Biochemist: The target is a nucleotidyltransferase family protein from Acidobacteriota: MSSLLAEFVNFTETLNRETIDYAICGGWAMAIHGLPRATVDIDLLILTEDLNEVWNIAQNLGYDVEGLPLHFHNGAIEIRRISKIDKESKRLFTLDFLLVTEPLEEVWKNRELIEWEDGKTWTVSREGLIRLKTISGREQDLLDIKKLREVENES

The starting design is a 67-residue minibinder: NKTPEELEDIMELALYYHRRVFYEDPYADTEEDLKKEPPKDDSPPTPEDRANLYRQLLKIVAVLADN

Predicted starting complex, target first:
């Protein structure tokens, strides 16, 4: 029986083991930076040249429902999606790969390593998370930006 | 051997999962965000993409209907 946390740990550990560069973003990055929420998927920045290898890794872990490539802002933002339905629980788990295009190069460059007692995870920085939410610009994202800046003074 | 109600529940979940995979807002974080209308993709699906979407829906239904 799988959970989103178990999928997150398993996928990031596999990327670490395969020496694939990545940076957690989205709701998991929010949680890492002290603002947890009920997150429904796993969002990662990856290099475009690594996409084929990352895709194969996901497929080997049972991710076989392939989304269509998504393009926003005249192709400046590219997302690749792949999902898994756990056969036992019937739960859907989704990986969203945000490709590091020119607008995201600074976010990528400033990614941070967070070490745990039992492992490590690469994540976008607080500033990188703010940048990503500025790009998306939804009402909740603007609220998140305010909260992230408040946590910055305490960290 | 499924009741009509069970088949209806399976199809409803399958359509929900299909929408999450193929139409979900990539900036959505929570279940509440998923209920909103997704943003418009710059690259609308081709006829081949649409055929693939139907095949993926059938795959999802099969997994959900399997015991």
């Amino acid at each position: 029986m799988s959970s989103l946390l178990a999928e997150f740990v398993n996928f990031t550990e596999t990327l670490n083991r395969e020496t694939i560069d990545y940076a957690i973003c989205g709701g998991w990055a929010m949680a890492i930076h002290g603002l947890p929420r009920a997150t429904v998927d796993i969002d990662l920045l990856i290099l475009t040249e690594d996409l084929n290898e990352v895709w194969n890794i996901a497929q080997n872990l049972g991710y076989d429902v392939e989304g269509l490539p998504l393009h926003f802002h005249n192709g400046a933002i590219e997302i690749r999606r792949i999902s898994k339905i756990d056969k036992e629980s019937k739960r859907l788990f989704t990986l969203d790969f945000l490709l590091v295009t020119e607008p995201l190069e600074e976010v990528w460059k400033n990614r941070e390593l967070i070490e745990w007692e039992d492992g490590k995870t690469w994540t976008v920085s607080r500033e990188g998370l703010i940048r990503l939410k500025t790009i998306s610009g939804r009402e909740q994202d603007l609220l998140d930006i305010k909260k992230l800046r408040e946590v910055e003074n305490e960290s | 051997n499924k009741t009509p109600e069970e088949l209806e529940d399976i199809m409803e979940l399958a359509l929900y999962y299909h929408r999450r995979v193929f139409y979900e807002d990539p900036y959505a974080d929570t279940e509440e965000d998923l209920k909103k209308e997704p943003p418009k993709d710059d690259s609308p699906p081709t006829p081949e993409d649409r055929a693939n979407l139907y095949r993926q829906l059938l795959k999802i239904v099969a997994v959900l209907a399997d015991n």

How does it sit?

Structural biologist: All structures and binding changes here are predictions, not measurements. On the binder's first helix, Tyr17 rests against target Ile85, Lys90, Arg91 and Leu92. The following loop reaches target Phe72 and forms salt bridges with Arg37, Lys133 and Arg138. A later loop runs along target His71, and the third helix covers target Val65, Leu68 and Ile85.

Biochemist: What does D33E do?

Structural biologist: It is predicted to be neutral. The second-helix aspartate has no steady partner, and the longer glutamate only grazes target Gln140. The starting design stays.

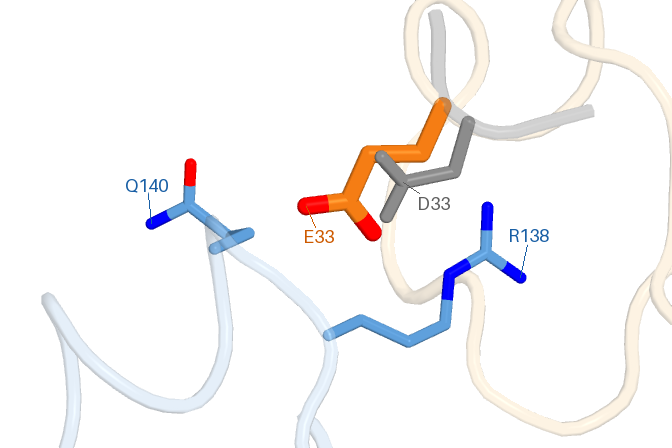
D33E near target Arg138 and Gln140, with the old side chain gray, the new one orange and target residues blue. Each close-up shows one of several predicted models, with close polar atoms joined by dashes; the text counts only contacts that most of the models share.

Biochemist: And L53D with K59G?

Structural biologist: The pair is predicted to be deleterious and is dropped. On the third helix, Leu53 lies against target Leu68, and Lys59 hydrogen-bonds to the backbone of target Asp64. The variant cannot be placed reliably, so losing these contacts is only a plausible explanation.

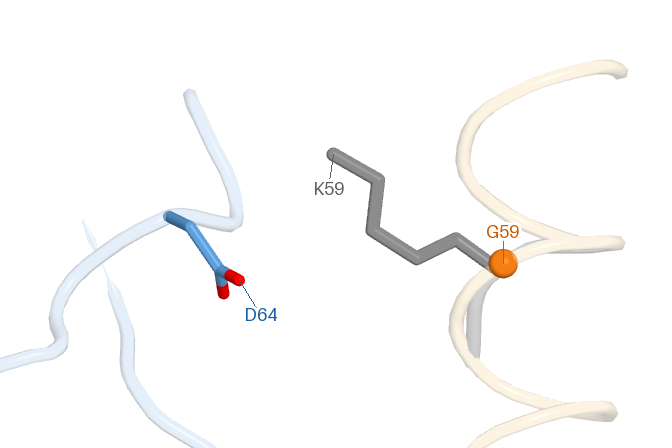
K59G beside target Asp64.

Biochemist: What about N52H?

Structural biologist: This mutation is predicted to be beneficial, giving the best design so far. The third-helix asparagine hardly reaches target Leu68, whereas histidine rests against it and hydrogen-bonds to the backbone of target Glu66, as binder Gln56 now does too. A polar ring probably suits this mix of hydrocarbon and exposed backbone.

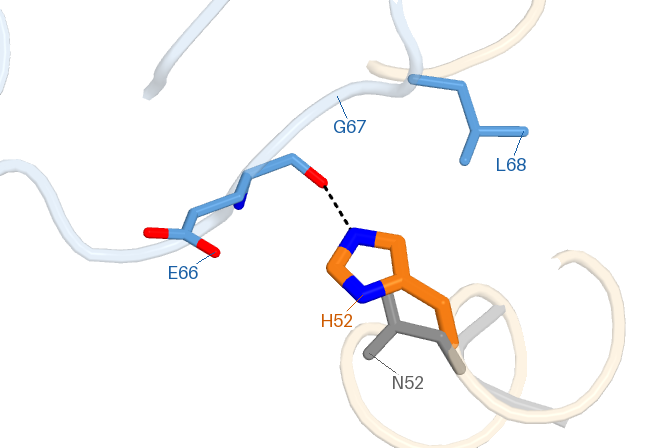
N52H with target Glu66, Gly67 and Leu68.

Biochemist: With His52 in place, how does D66A fare?

Structural biologist: It is predicted to be neutral and is not kept. This position near the binder's end bonds to target Lys90 through its backbone, which alanine can do equally well.

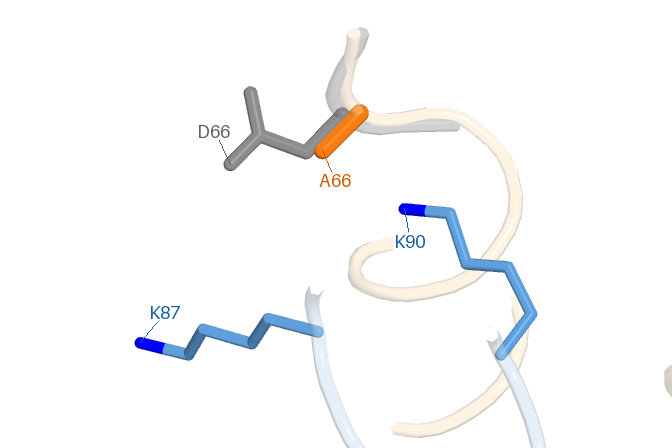
D66A near target Lys87 and Lys90.

Biochemist: V21Y and A28Y together?

Structural biologist: They are predicted to be deleterious, so both are discarded. First-helix Val21 nestles against target Val65 and Leu92, while loop residue Ala28 skims target Asp41 and Arg138. Tyrosines may be too bulky, but there is no trustworthy model of the complex, and neither mutation can be blamed individually.

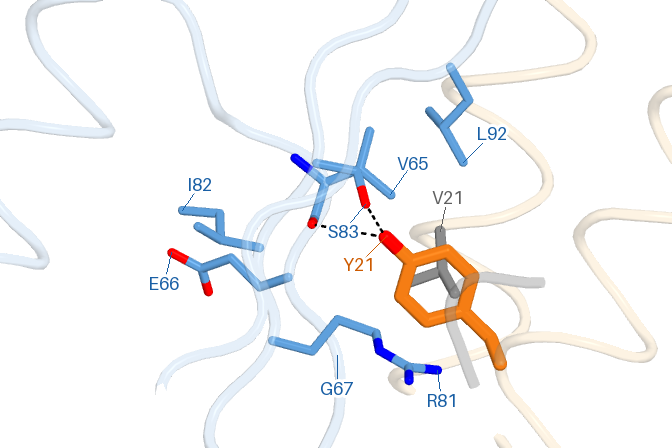
V21Y among target Val65, Arg81 and Leu92.

Biochemist: What does D33E do alongside His52?

Structural biologist: Again it is predicted to be neutral, and Asp33 stays. Glutamate now leans on target Gln140, where aspartate has no lasting contact, but an extra contact need not bring a gain.

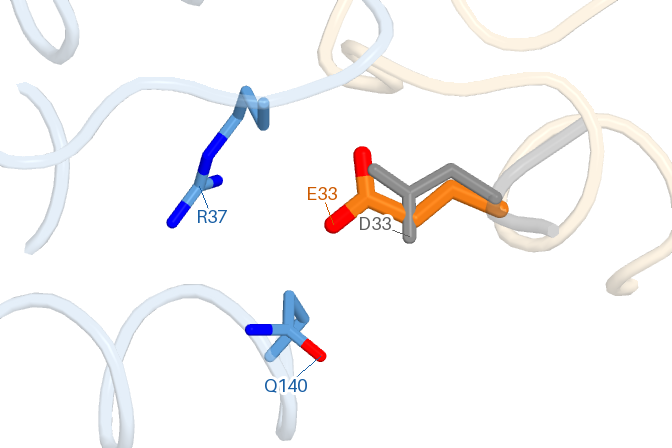
D33E with target Arg37 and Gln140.

Biochemist: How about D41P?

Structural biologist: Proline is predicted to be beneficial and is carried forward. In the best design so far, binder Asp41 only brushes target His71 and Phe72. Proline settles against that phenylalanine, and binder Asp42 gains contact with target Asn74. The proline ring may both supply nonpolar surface and stiffen the loop.

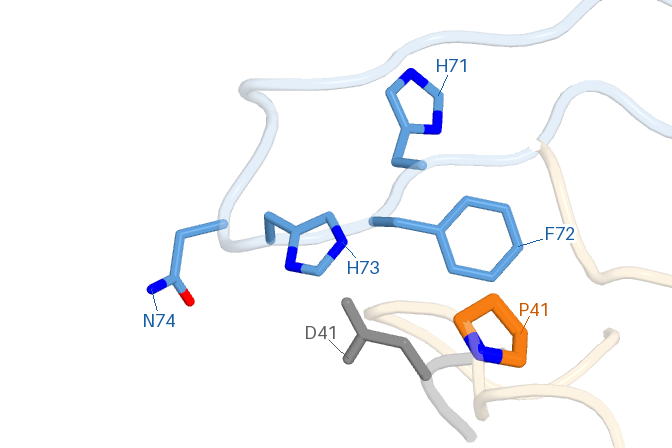
D41P beside target His71, Phe72 and Asn74.

Biochemist: And E24A with Y27F?

Structural biologist: Together they are predicted to be beneficial, and both loop mutations are kept. Ala24 makes a backbone hydrogen bond to target Arg81, which glutamate scarcely touches in the preceding design. Phe27 retains tyrosine's contacts with target Ile77 and Ser136, and regains the packing and backbone bond to target Arg138 seen at the start. Shedding a charge and a hydroxyl may help the loop settle, though their contributions cannot be separated.

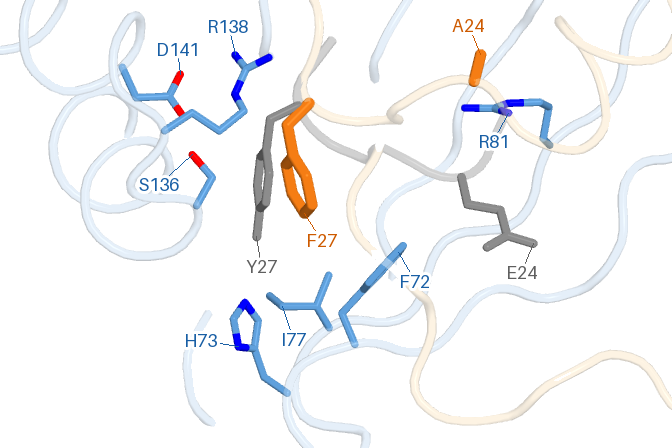
E24A and Y27F with target Ile77, Arg81, Ser136 and Arg138.

Biochemist: What happens with L53M?

Structural biologist: It is predicted to be beneficial and joins the best design so far. Both side chains meet target Leu68, so the local contacts leave the gain unexplained. Flexible methionine may ease the overall fit, since binder Tyr17 picks up target Lys90 and Arg91, and binder Phe27 reaches target Phe72.

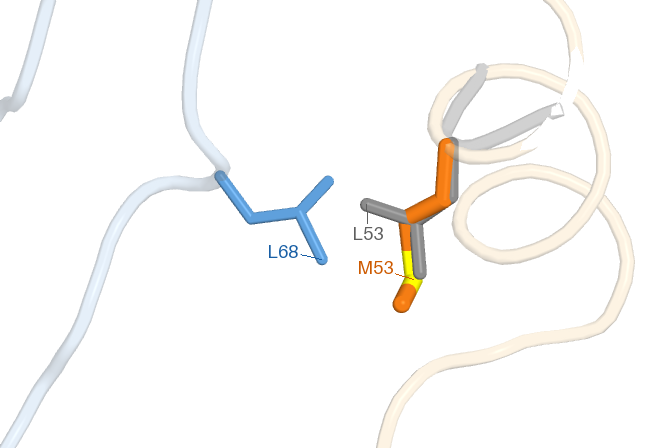
L53M beside target Leu68.

Biochemist: And F27M?

Structural biologist: That variant is predicted to be neutral, leaving Phe27 in place. Methionine keeps contact with target Ser136 but gives up Phe72, Ile77 and Arg138. The contacts do not show why this is tolerated.

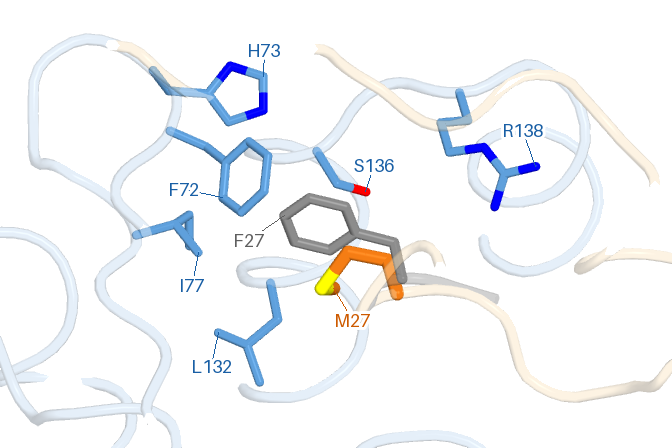
F27M among target Phe72, Ile77, Ser136 and Arg138.

Biochemist: What about F22V plus K59N?

Structural biologist: The combination is predicted to be deleterious and is set aside. First-helix Phe22 covers target Gly67 and Leu68, while valine reaches only the leucine. Asn59 loses lysine's packing and hydrogen bond with target Asp64. Either replacement may simply be too short.

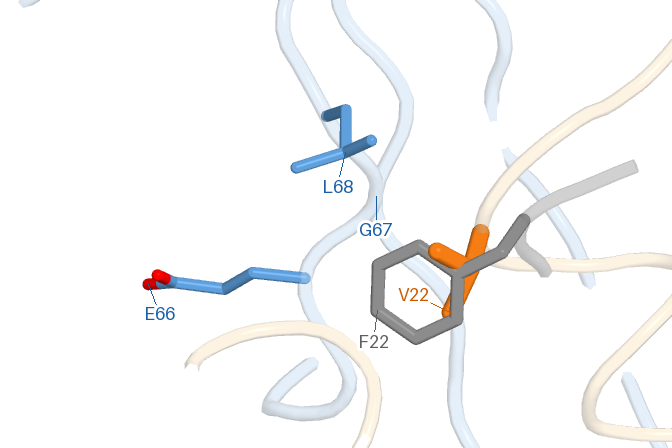
F22V near target Glu66, Gly67 and Leu68.

Biochemist: How does D49E compare?

Structural biologist: It is predicted to be neutral, so Asp49 remains. Either acid touches target Leu68 from the third helix, and the extra length apparently offers little.

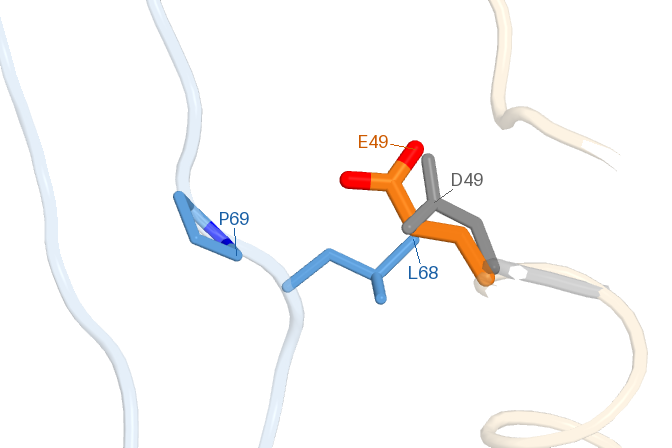
D49E with target Leu68 and Pro69.

Biochemist: And R20D?

Structural biologist: This charge reversal is predicted to be strongly deleterious and is rejected. The first-helix backbone still bonds to target Arg81, but aspartate loses arginine's contact with target Leu92. Binder Phe22 also leaves target Leu68, and binder Ala24 loses its bond to target Arg81. A short acid probably cannot replace arginine's long hydrocarbon stem, and the charge may matter too.

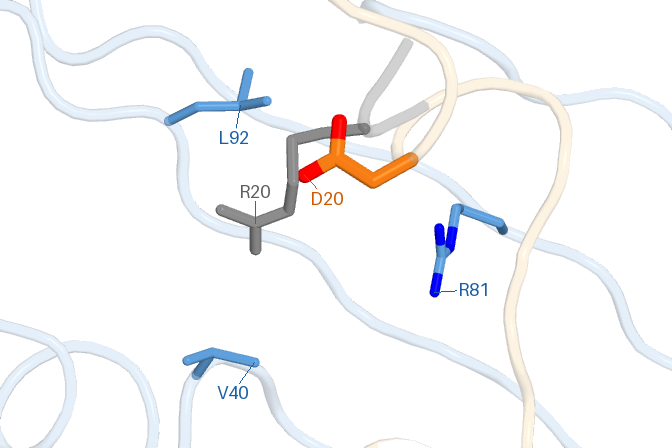
R20D with target Val40, Arg81 and Leu92.

Biochemist: What does F22Y do?

Structural biologist: Tyrosine is predicted to be neutral and is not adopted. It keeps the ring contacts with target Gly67 and Leu68 and adds a hydrogen bond to the backbone of target Glu66. Binder His52, however, slips off target Leu68, perhaps cancelling any gain.

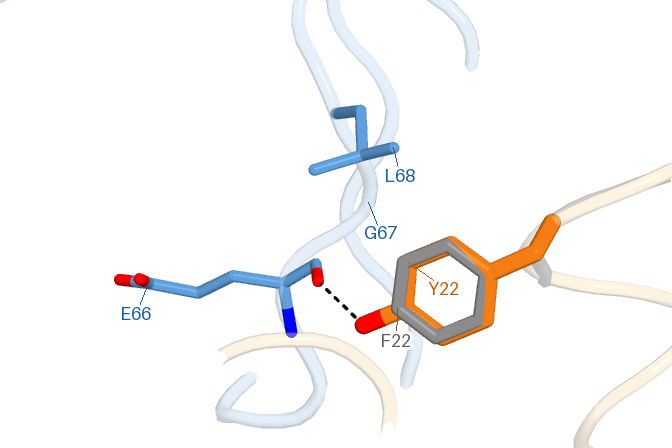
F22Y beside target Glu66, Gly67 and Leu68.

Biochemist: Y23F together with K36E?

Structural biologist: The pair is predicted to be neutral, and neither is retained. Either ring at binder position 23 only grazes target Arg81. Loop residue Lys36 skims target Gln140, whereas glutamate forms a salt bridge with target Arg138. It also approaches target Glu139, so repulsion may offset the attraction.

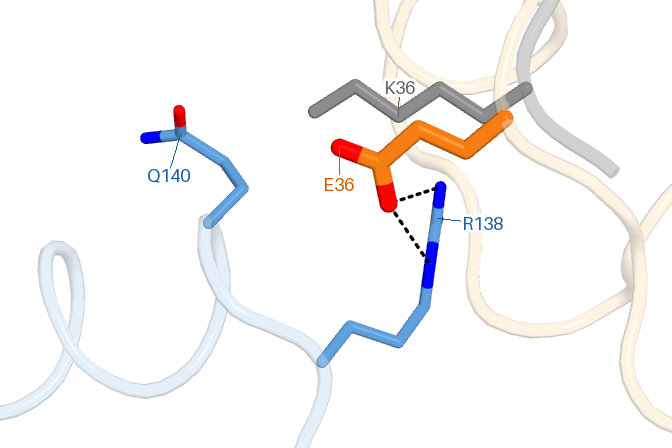
K36E near target Arg138 and Gln140.

Biochemist: How about R20F with P26W?

Structural biologist: This variant is predicted to be deleterious, so Arg20 and Pro26 stay. Phe20 keeps target Leu92 and adds Val40 and Thr94. In the loop, Trp26 keeps target Phe72 and Ile79 and adds Ile77 and Leu98. Binder Phe27 loses target Phe72 and Ile77, suggesting crowding, but F27M tolerates those losses. The cost may instead come from removing arginine's charge or proline's rigidity.

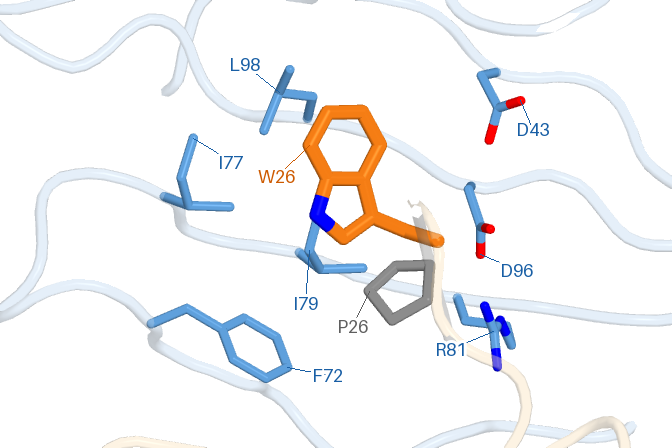
P26W among target Phe72, Ile77, Ile79 and Leu98.

Biochemist: And Y23E?

Structural biologist: It is predicted to be neutral and is left out. Tyrosine, at the end of the first helix, hardly meets target Arg81, and glutamate finds no stable partner, so there seems little to lose.

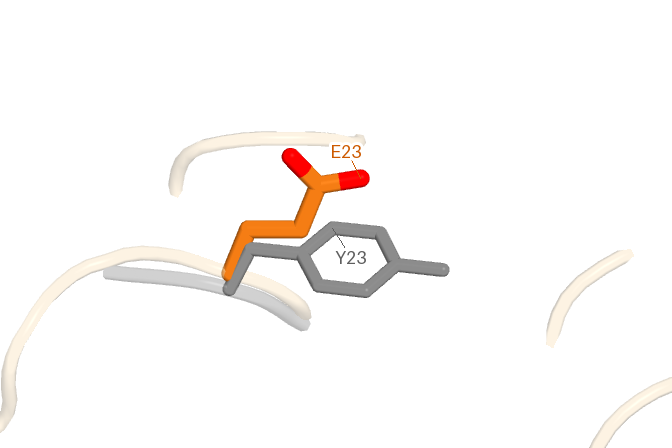
Y23E, with no target residue close enough to draw.

Biochemist: What about Y17Q with D25E?

Structural biologist: Together they are predicted to be strongly deleterious and are not kept. Gln17 preserves the hydrogen bond to target Lys90's backbone and the contact with Leu92, but loses tyrosine's packing against target Ile85, Lys90 and Arg91. Either acid at loop position 25 pairs with target Arg138. The missing ring is therefore the likelier cause, though no variant isolates it.

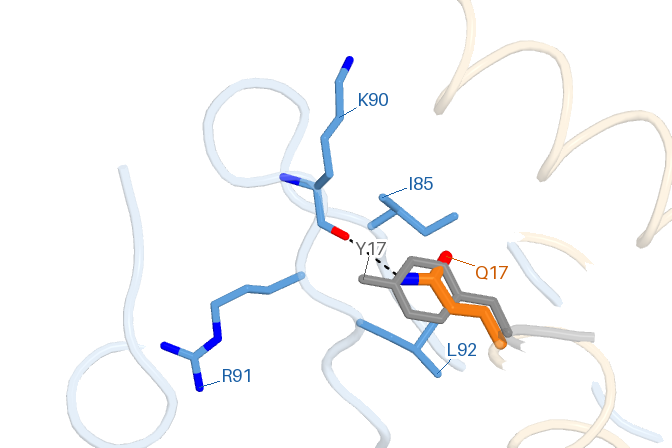
Y17Q with target Ile85, Lys90, Arg91 and Leu92.

Biochemist: Which design is best overall?

Structural biologist: The one carrying E24A, Y27F, D41P, N52H and L53M, which is predicted to bind far better than the start: NKTPEELEDIMELALYYHRRVFYADPFADTEEDLKKEPPKPDSPPTPEDRAHMYRQLLKIVAVLADN

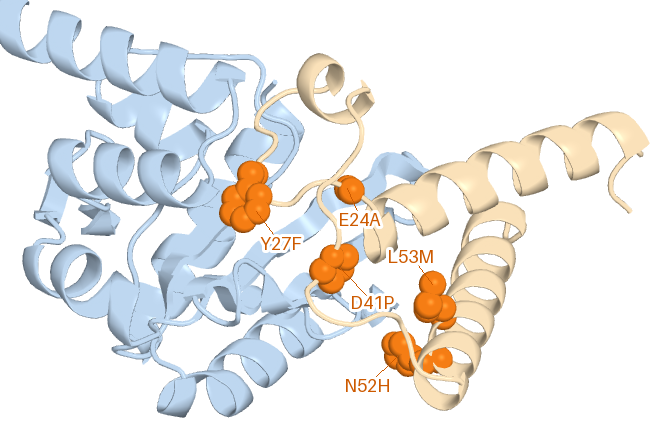
The final complex, with the target pale blue, the binder pale orange and side chains that differ from the start as orange spheres.

Biochemist: So what does this target want from a binder?

Structural biologist: On the first helix, the predictions favor an aromatic ring at 17 and a long, positive side chain at 20, both against target Leu92, with compact valine at 21 and phenylalanine or tyrosine at 22. Around target Glu66 and Leu68, they favor a hydrogen-bonding histidine at 52 and a flexible, nonpolar methionine at 53, while lysine at 59 reaches target Asp64. The preferences at 17, 21, 22 and 59 rest largely on paired mutations and are less certain.

In the loops, they favor prolines at 26 and 41 against target Phe72, and alanine at 24 combined with a hydrophobic residue at 27. Binder Asp25 and Asp29 supply salt bridges and Asp42 bonds to the target backbone, though none is varied alone.

The things to avoid, as modelled, are aspartate at 20, paired bulky replacements at 21 and 28 or at 20 and 26, and combinations that strip away the packing at 17, 22 or 53. Extra contacts alone do not ensure better predicted binding.